# Fitting a helical minibinder to darcynin

How does a small protein grip a surface that mixes greasy side chains, opposite charges and exposed loop backbone? Each needs a different partner, and covering a polar group without replacing its bonds to water carries a cost. That is the problem this site on darcynin, a protein from Pseudomonadota, poses for an 86-residue minibinder. All structures here are computed, and their consequences for binding are predictions that no experiment has tested.

The target sequence: MSVTHTRLHFFILLRALPAWLQLSREQRNTIATTALGKALSLSTAQQPLSLRHFDAEAFSGVCSDIVLCEAGDMLQWHCVMEILRDSPLFSAPYFELVHIIPALEEGFRQFEALQTA

The starting binder: GDDDDDDDNDYYASELRRRAREIVRNIRAFAAAYDKFPDDPILRAVLKDLIDGLIKTLLRYARYLADALGISEDDALDEILEPFRQ

Predicted complex (target, then binder):
Amino acid sequence: MSVTHTRLHFFILLRALPAWLQLSREQRNTIATTALGKALSLSTAQQPLSLRHFDAEAFSGVCSDIVLCEAGDMLQWHCVMEILRDSPLFSAPYFELVHIIPALEEGFRQFEALQTA
Amino acid sequence: GDDDDDDDNDYYASELRRRAREIVRNIRAFAAAYDKFPDDPILRAVLKDLIDGLIKTLLRYARYLADALGISEDDALDEILEPFRQ
Repeated sequence: MSVTHTRLHFFILLRALPAWLQLSREQRNTIATTALGKALSLSTAQQPLSLRHFDAEAFSGVCSDIVLCEAGDMLQWHCVMEILRDSPLFSAPYFELVHIIPALEEGFRQFEALQTA
Repeated sequence: GDDDDDDDNDYYASELRRRAREIVRNIRAFAAAYDKFPDDPILRAVLKDLIDGLIKTLLRYARYLADALGISEDDALDEILEPFRQ
């Protein structure tokens, strides 16, 4: 990761709705893979994009699922959100959006690097 | 069809019980951790928040189960908790 161009991390906190919980494992996998795959198609060599999923249902009352989006800038993140908003994840809906927590990976190290430049 | 709806509802209820019971196991694990640190108010507050959140999810899943089975929320919660009563 470039010292002068810090990538953005968005922790997208979701709560599964009864409609999602009623689906089979195969249906859930297909819907999630299709929606996240379409968003991942925005990734390029110049602006890599990653999406990682975490299951929080049994560990936290805040949310059932976390999607960690690593994006190159706010525009790329906005396009990810446009795709996800239009997907069945939100349009059916299967999930409600609980929070989005933006963050900088290792922000202290970015600060230290600027002090030595 | 109607037959598919009944099978889907049985599956849904079964999955709700499984998910809720996993939540109960984690509530119990965090409660045990809470009891081990009586002199650490910050850790106890964090653990209490985790436990309270999981209790809210448990009650929500009990409501979903009650709706699926046409029973009361109290009866659904009792059903979820049955394996933990010894």

The site includes the target's helical residues P18, L21, Q22 and R28, and a loop running from E57 to G61. The binder faces it with two helices. Each variant is made from, and compared with, the working design, meaning the best so far.

## Around the target's L21 and E57

What happens with Y12H/Y61L? The variant comes out far behind in the prediction. The binder's Y12, on helix 1, rests against target L21 and Q22, while its Y61, on helix 2, meets L21 and hydrogen-bonds to E57. Histidine is smaller and more polar, and leucine cannot make that bond. No reliable bound arrangement remains, and either swap could be responsible.

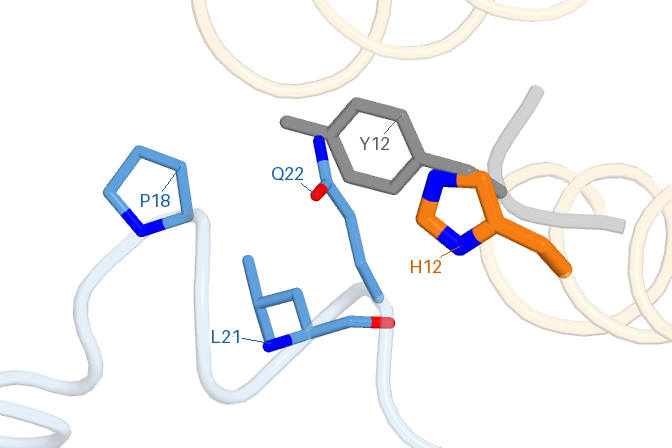
Y12H beside target P18, L21 and Q22, with the old side chain gray, the new one orange and target residues blue. The close-ups each come from a single predicted structure, whose polar contacts are dashed; only those that persist from model to model count as bonds in the text.

How does Y12V/L54R fare? It also lands far behind, with no dependable placement on the target. Valine lacks tyrosine's reach, and arginine puts a charge where the binder's L54, on helix 2, lay against target F59 and S60. Packing may suffer in both places.

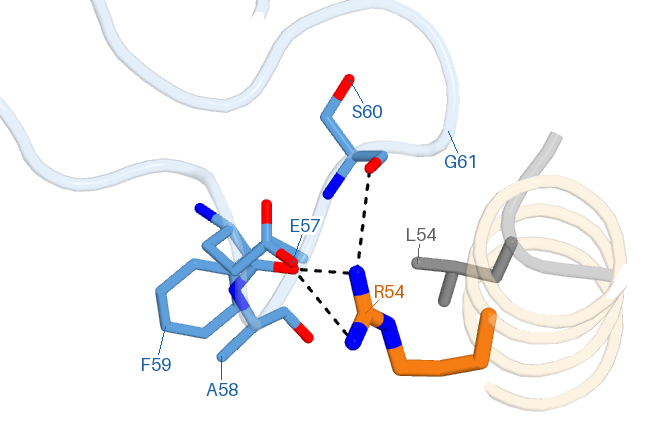
L54R beside the target loop from E57 to G61.

What about R19D alone? The prediction puts it behind. The binder's R19, on helix 1, lies against target L21 and forms a salt bridge with E57, although it also sits near the target's positive R28. The aspartate variant cannot be placed with confidence. A short, negative side chain probably gives up the packing and repels E57, outweighing any relief near R28.

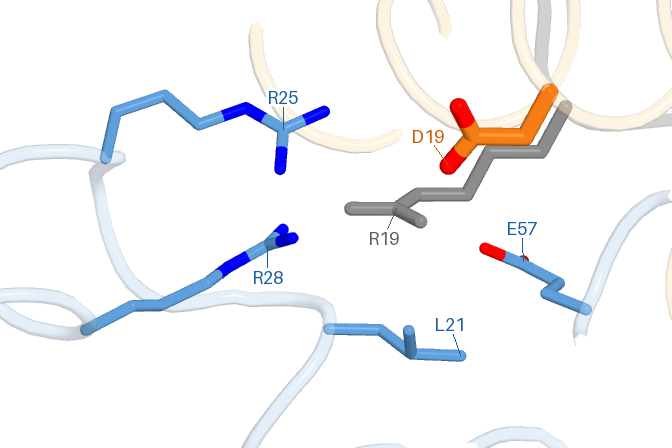
R19D among target L21, R25, R28 and E57.

Where does Y12F/L54A land? Behind the working design, without a well-defined complex. Phenylalanine keeps the ring at binder position 12 but drops the hydroxyl, while alanine removes most of the side chain that met target F59 and S60. The first swap looks gentler, but this pair cannot show that it is harmless.

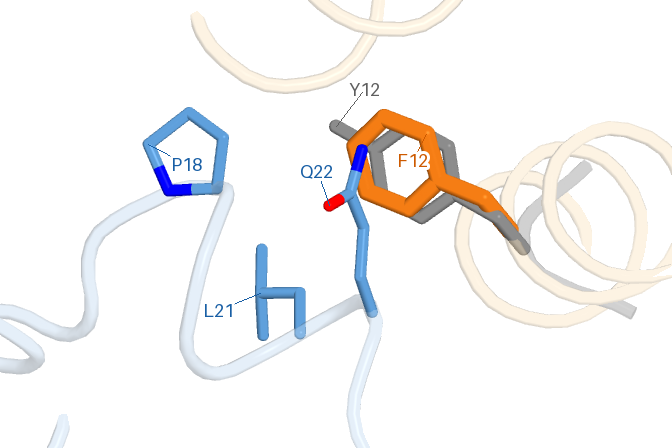
Y12F with target P18, L21 and Q22.

## Helix 2 and the target loop

Does G53N/L54M change the picture? It comes out behind, and its docking is uncertain. The binder's G53 only grazes target G61, and asparagine adds polar bulk there. Next door, methionine stays hydrophobic but trades leucine's branched shape for a flexible chain. Either could disturb the fit against the loop.

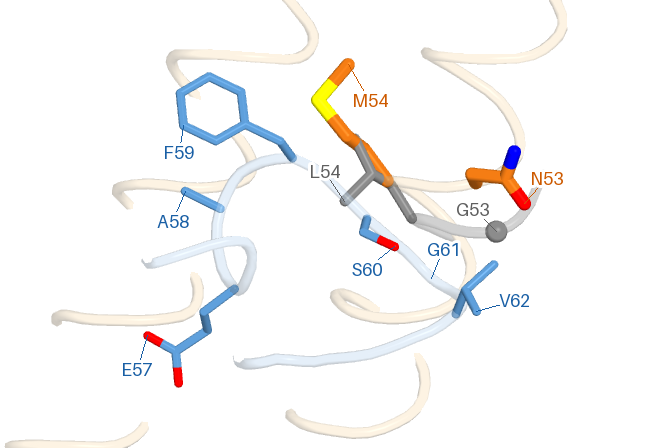
G53N and L54M alongside target residues E57 through V62.

And G53A/R60H? This pair falls far behind in the prediction. The binder's R60 sits near the target's R15, so removing a positive charge might have been expected to help, and alanine adds just a methyl group near target G61. Yet no convincing complex emerges. The contacts do not explain a loss this large.

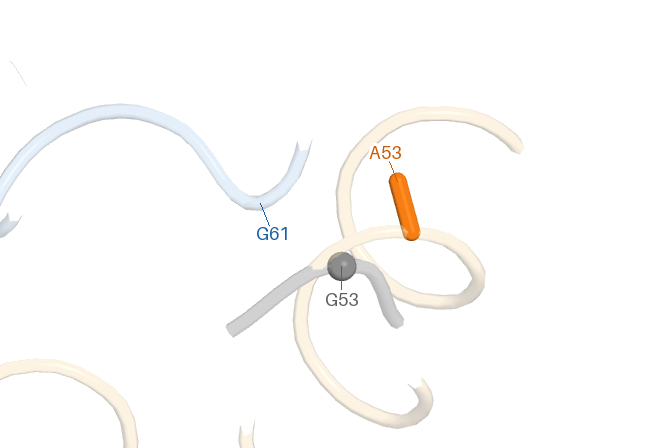
G53A opposite target G61.

What does G53L do by itself? It finishes behind, with no trustworthy bound position. Leucine normally suits a helix better than glycine does, so the likelier trouble is space near target G61. That reading also fits the asparagine and alanine variants, although each carried another swap.

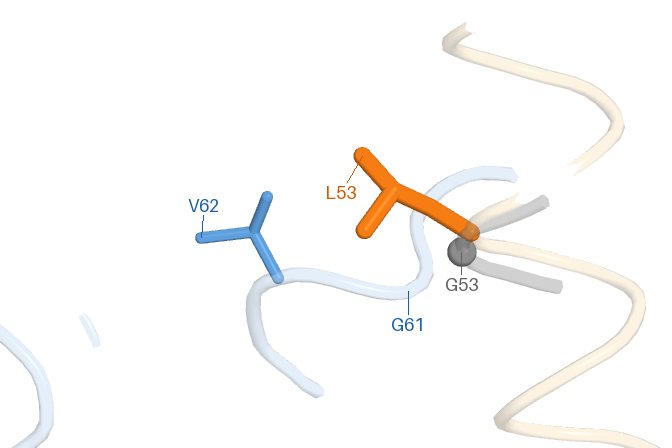
G53L near target G61 and V62.

## Helix 1, from the target's L21 to A58

What comes of L16Y/R19E? The prediction places it far behind. The binder's L16 only brushes target L21, and tyrosine adds a large ring there. Glutamate, like aspartate earlier, puts a negative charge where R19 paired with target E57. Repulsion is a plausible contributor, but the new contacts are too uncertain to read.

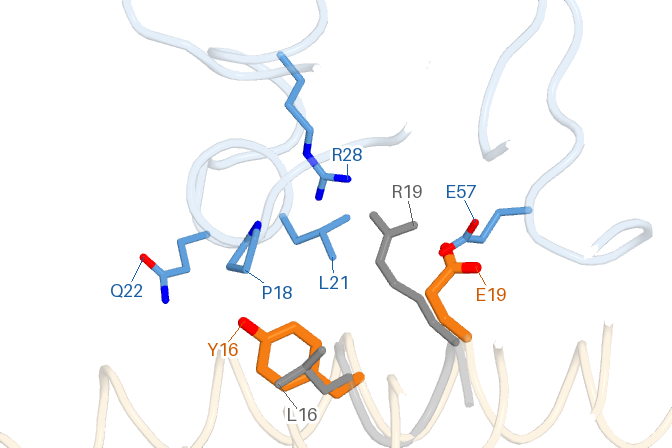
L16Y and R19E with target P18, L21, Q22, R28 and E57.

How about E22K? This variant comes out ahead in the prediction and becomes the working design. Both glutamate and lysine at binder position 22 lean on target A58, so no new contact at this position explains the gain. Lysine may simply offer a more compatible charge near the target's E57, even without forming a salt bridge.

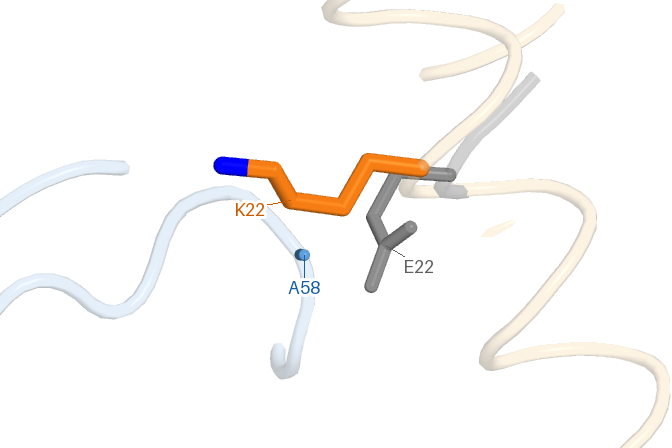
E22K next to target A58.

With lysine in place, what does K22Q/N26V do? It drops behind. Glutamine loses the positive charge and hardly reaches target A58. A turn along helix 1, the binder's N26 had hydrogen-bonded to the backbone of A58; valine touches both A58 and F59 but cannot supply that bond. The extra hydrophobic contact apparently fails to make up for what the pair removes.

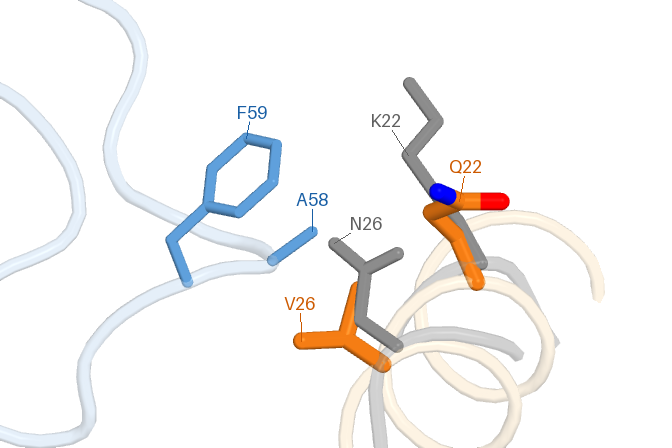
K22Q and N26V beside target A58 and F59.

## Packing across both helices

Where does F30L/L54Y come out? Behind in the prediction, with no settled placement. The binder's F30 makes only glancing contact with target F59, and leucine shortens it. Its L54 nestles against target A58, F59 and S60 in the working design, where tyrosine may be too bulky, though the two effects cannot be separated.

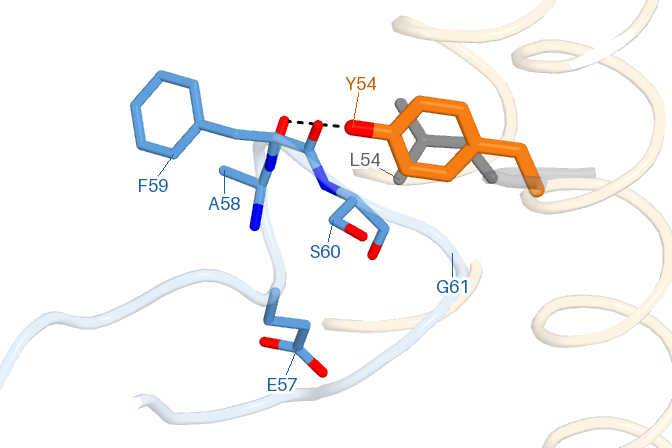
L54Y against the target loop from E57 to G61.

What is the effect of K22W/Y64F? The variant trails the working design. Tryptophan still touches target A58, and phenylalanine on helix 2 still covers target P18 and L21, so the contacts offer no clear cause. Losing the charge at binder position 22 would fit the other variants there, but the missing tyrosine hydroxyl could also matter.

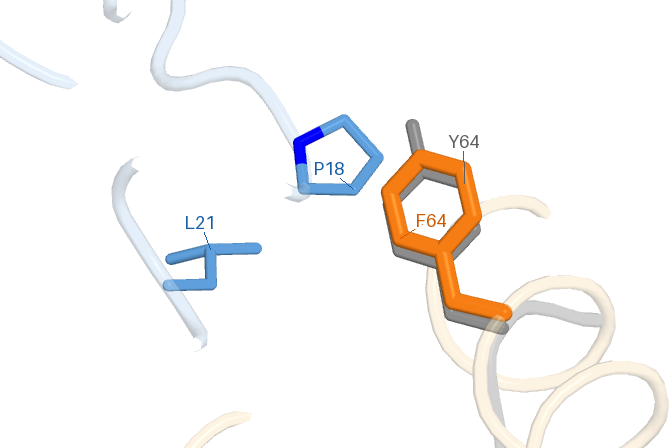
Y64F with target P18 and L21.

How does Y61I do alone? It comes out behind, and the binder's position becomes uncertain. Isoleucine is hydrophobic, but it has neither the ring that lay against target L21 and E57 nor the hydroxyl for bonding to E57. Together with the earlier leucine variant, this suggests that a greasy side chain is not enough here.

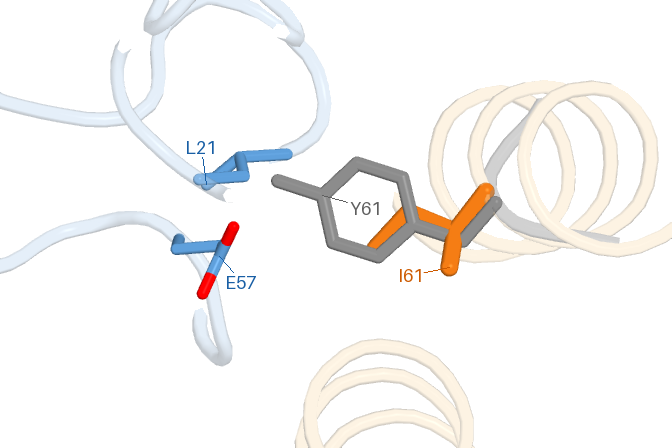
Y61I with target L21 and E57.

What about I23V/N26F? The prediction leaves it far behind, without a credible complex. The binder's I23 and N26 both press against target A58. Valine trims the first, while phenylalanine replaces the second's backbone hydrogen bond with a bulky ring. As with N26V, the lost bond is a reasonable suspect, though it is never tested alone.

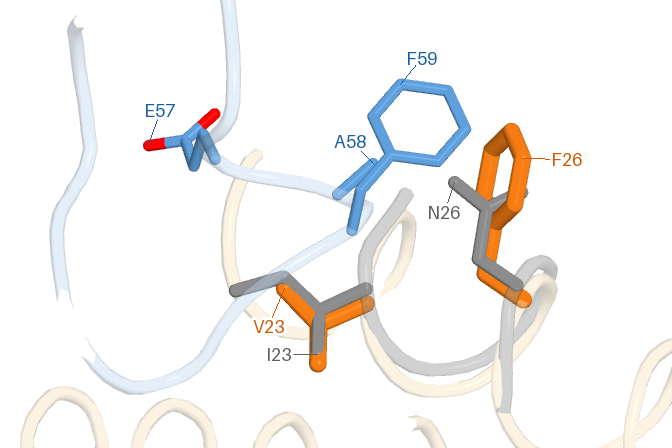
I23V and N26F near target E57, A58 and F59.

## The ends of helix 1

How does Y12L compare? It ends up behind the working design. Leucine offers a hydrophobic surface in place of the ring that met target L21 and Q22, but no clear binding arrangement results. This single swap suggests that tyrosine's shape, its hydroxyl or both matter, consistent with the earlier paired swaps at this position.

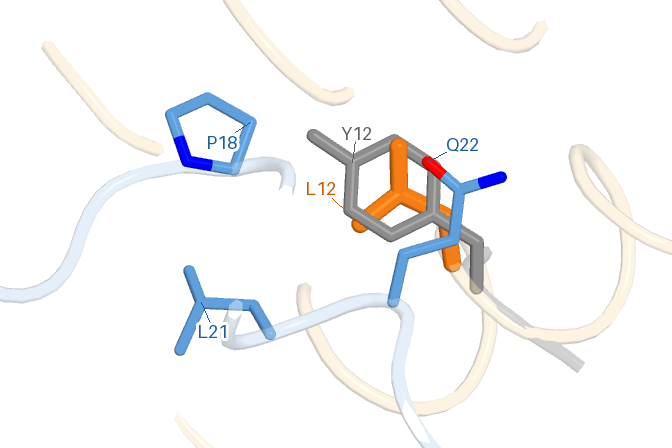
Y12L beside target P18, L21 and Q22.

What follows from Y11R/R85N? The variant comes out ahead, and both swaps enter the working design. The binder's Y11 had touched target S24 and hydrogen-bonded to the backbone of L23. Arginine keeps the S24 contact without that bond, while the binder's E15 gains a salt bridge to target R28. Binder position 85, in a loop, has no lasting target contact before or after. The new bridge may explain the gain, but neither swap can claim it alone.

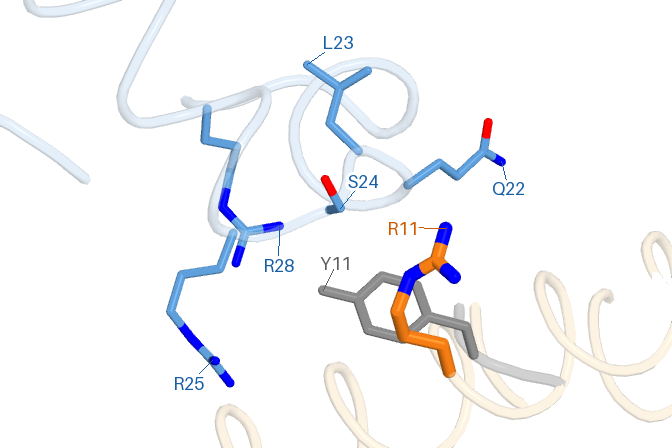
Y11R with target Q22, L23, S24, R25 and R28.

And Y12F/R19V? It falls far behind in the prediction, with its placement unresolved. Binder position 12 loses its hydroxyl beside target L21 and Q22, and valine cannot replace R19's salt bridge to target E57. No negative charge is introduced this time, so simply losing the original interactions may be costly.

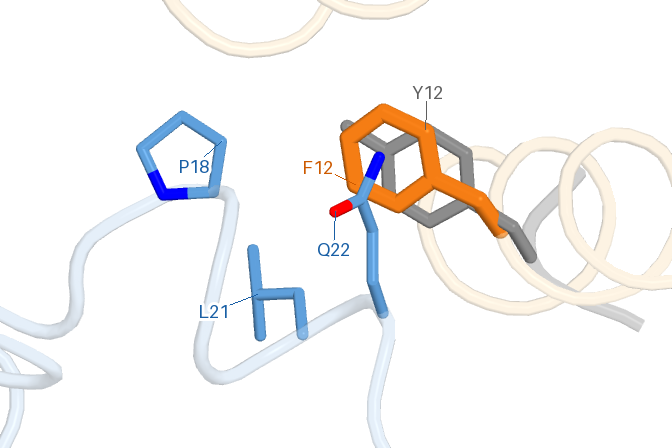
Y12F near target P18, L21 and Q22.

What does F30Y/F37H bring? It comes out far ahead in the prediction, and both swaps are kept. Where the binder's F30 merely skimmed target F59, tyrosine hydrogen-bonds to that residue's backbone. Loop backbone often has polar groups free to pair with a hydroxyl, making this an attractive explanation. Binder position 37, in a loop, makes no consistent target contact with either side chain, but an indirect contribution remains possible.

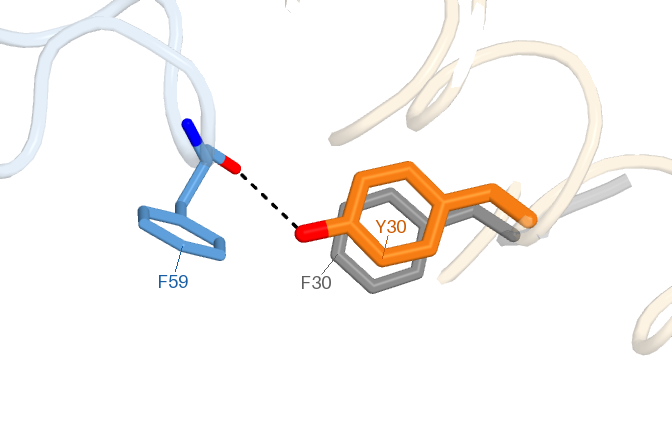
F30Y next to target F59.

## The whole interface

The best design overall carries Y11R/E22K/F30Y/F37H/R85N. It comes out far ahead of the start in the prediction, with a confidently modelled interface in which the binder's R11 also hydrogen-bonds to the backbone of target Q22.

Its sequence: GDDDDDDDNDRYASELRRRARKIVRNIRAYAAAYDKHPDDPILRAVLKDLIDGLIKTLLRYARYLADALGISEDDALDEILEPFNQ

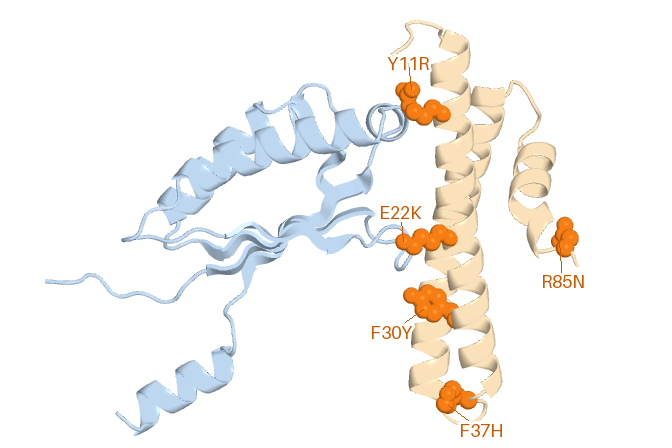
The final complex, with the target pale blue, the binder pale orange and side chains that differ from the start as orange spheres.

Around the target's P18, L21 and Q22, the predictions favor tyrosines at binder positions 12, 61 and 64. Single swaps support Y12 and Y61 over aliphatic replacements, and Y61 also bonds to target E57. The case for Y64 is less direct.

For charge, they favor binder R19 paired with target E57, and lysine over glutamate at binder position 22. The best design also pairs its E15 with target R28 and sets R11 against target S24.

Along the target loop, they favor side chains that can bond to backbone: binder N26 for target A58, and Y30 for F59. The binder's I23 and L54 supply medium-sized hydrophobic packing alongside, although the evidence for all four comes from paired swaps. At binder position 53, glycine fares best among the residues tried.

On the binder, the changes to avoid for predicted binding are removing the rings at 12 or 61, putting an acid at 19 and adding bulk at 53. More tentatively, the predictions also argue against replacing L54 or trading the backbone hydrogen bond of N26 for hydrophobic contact.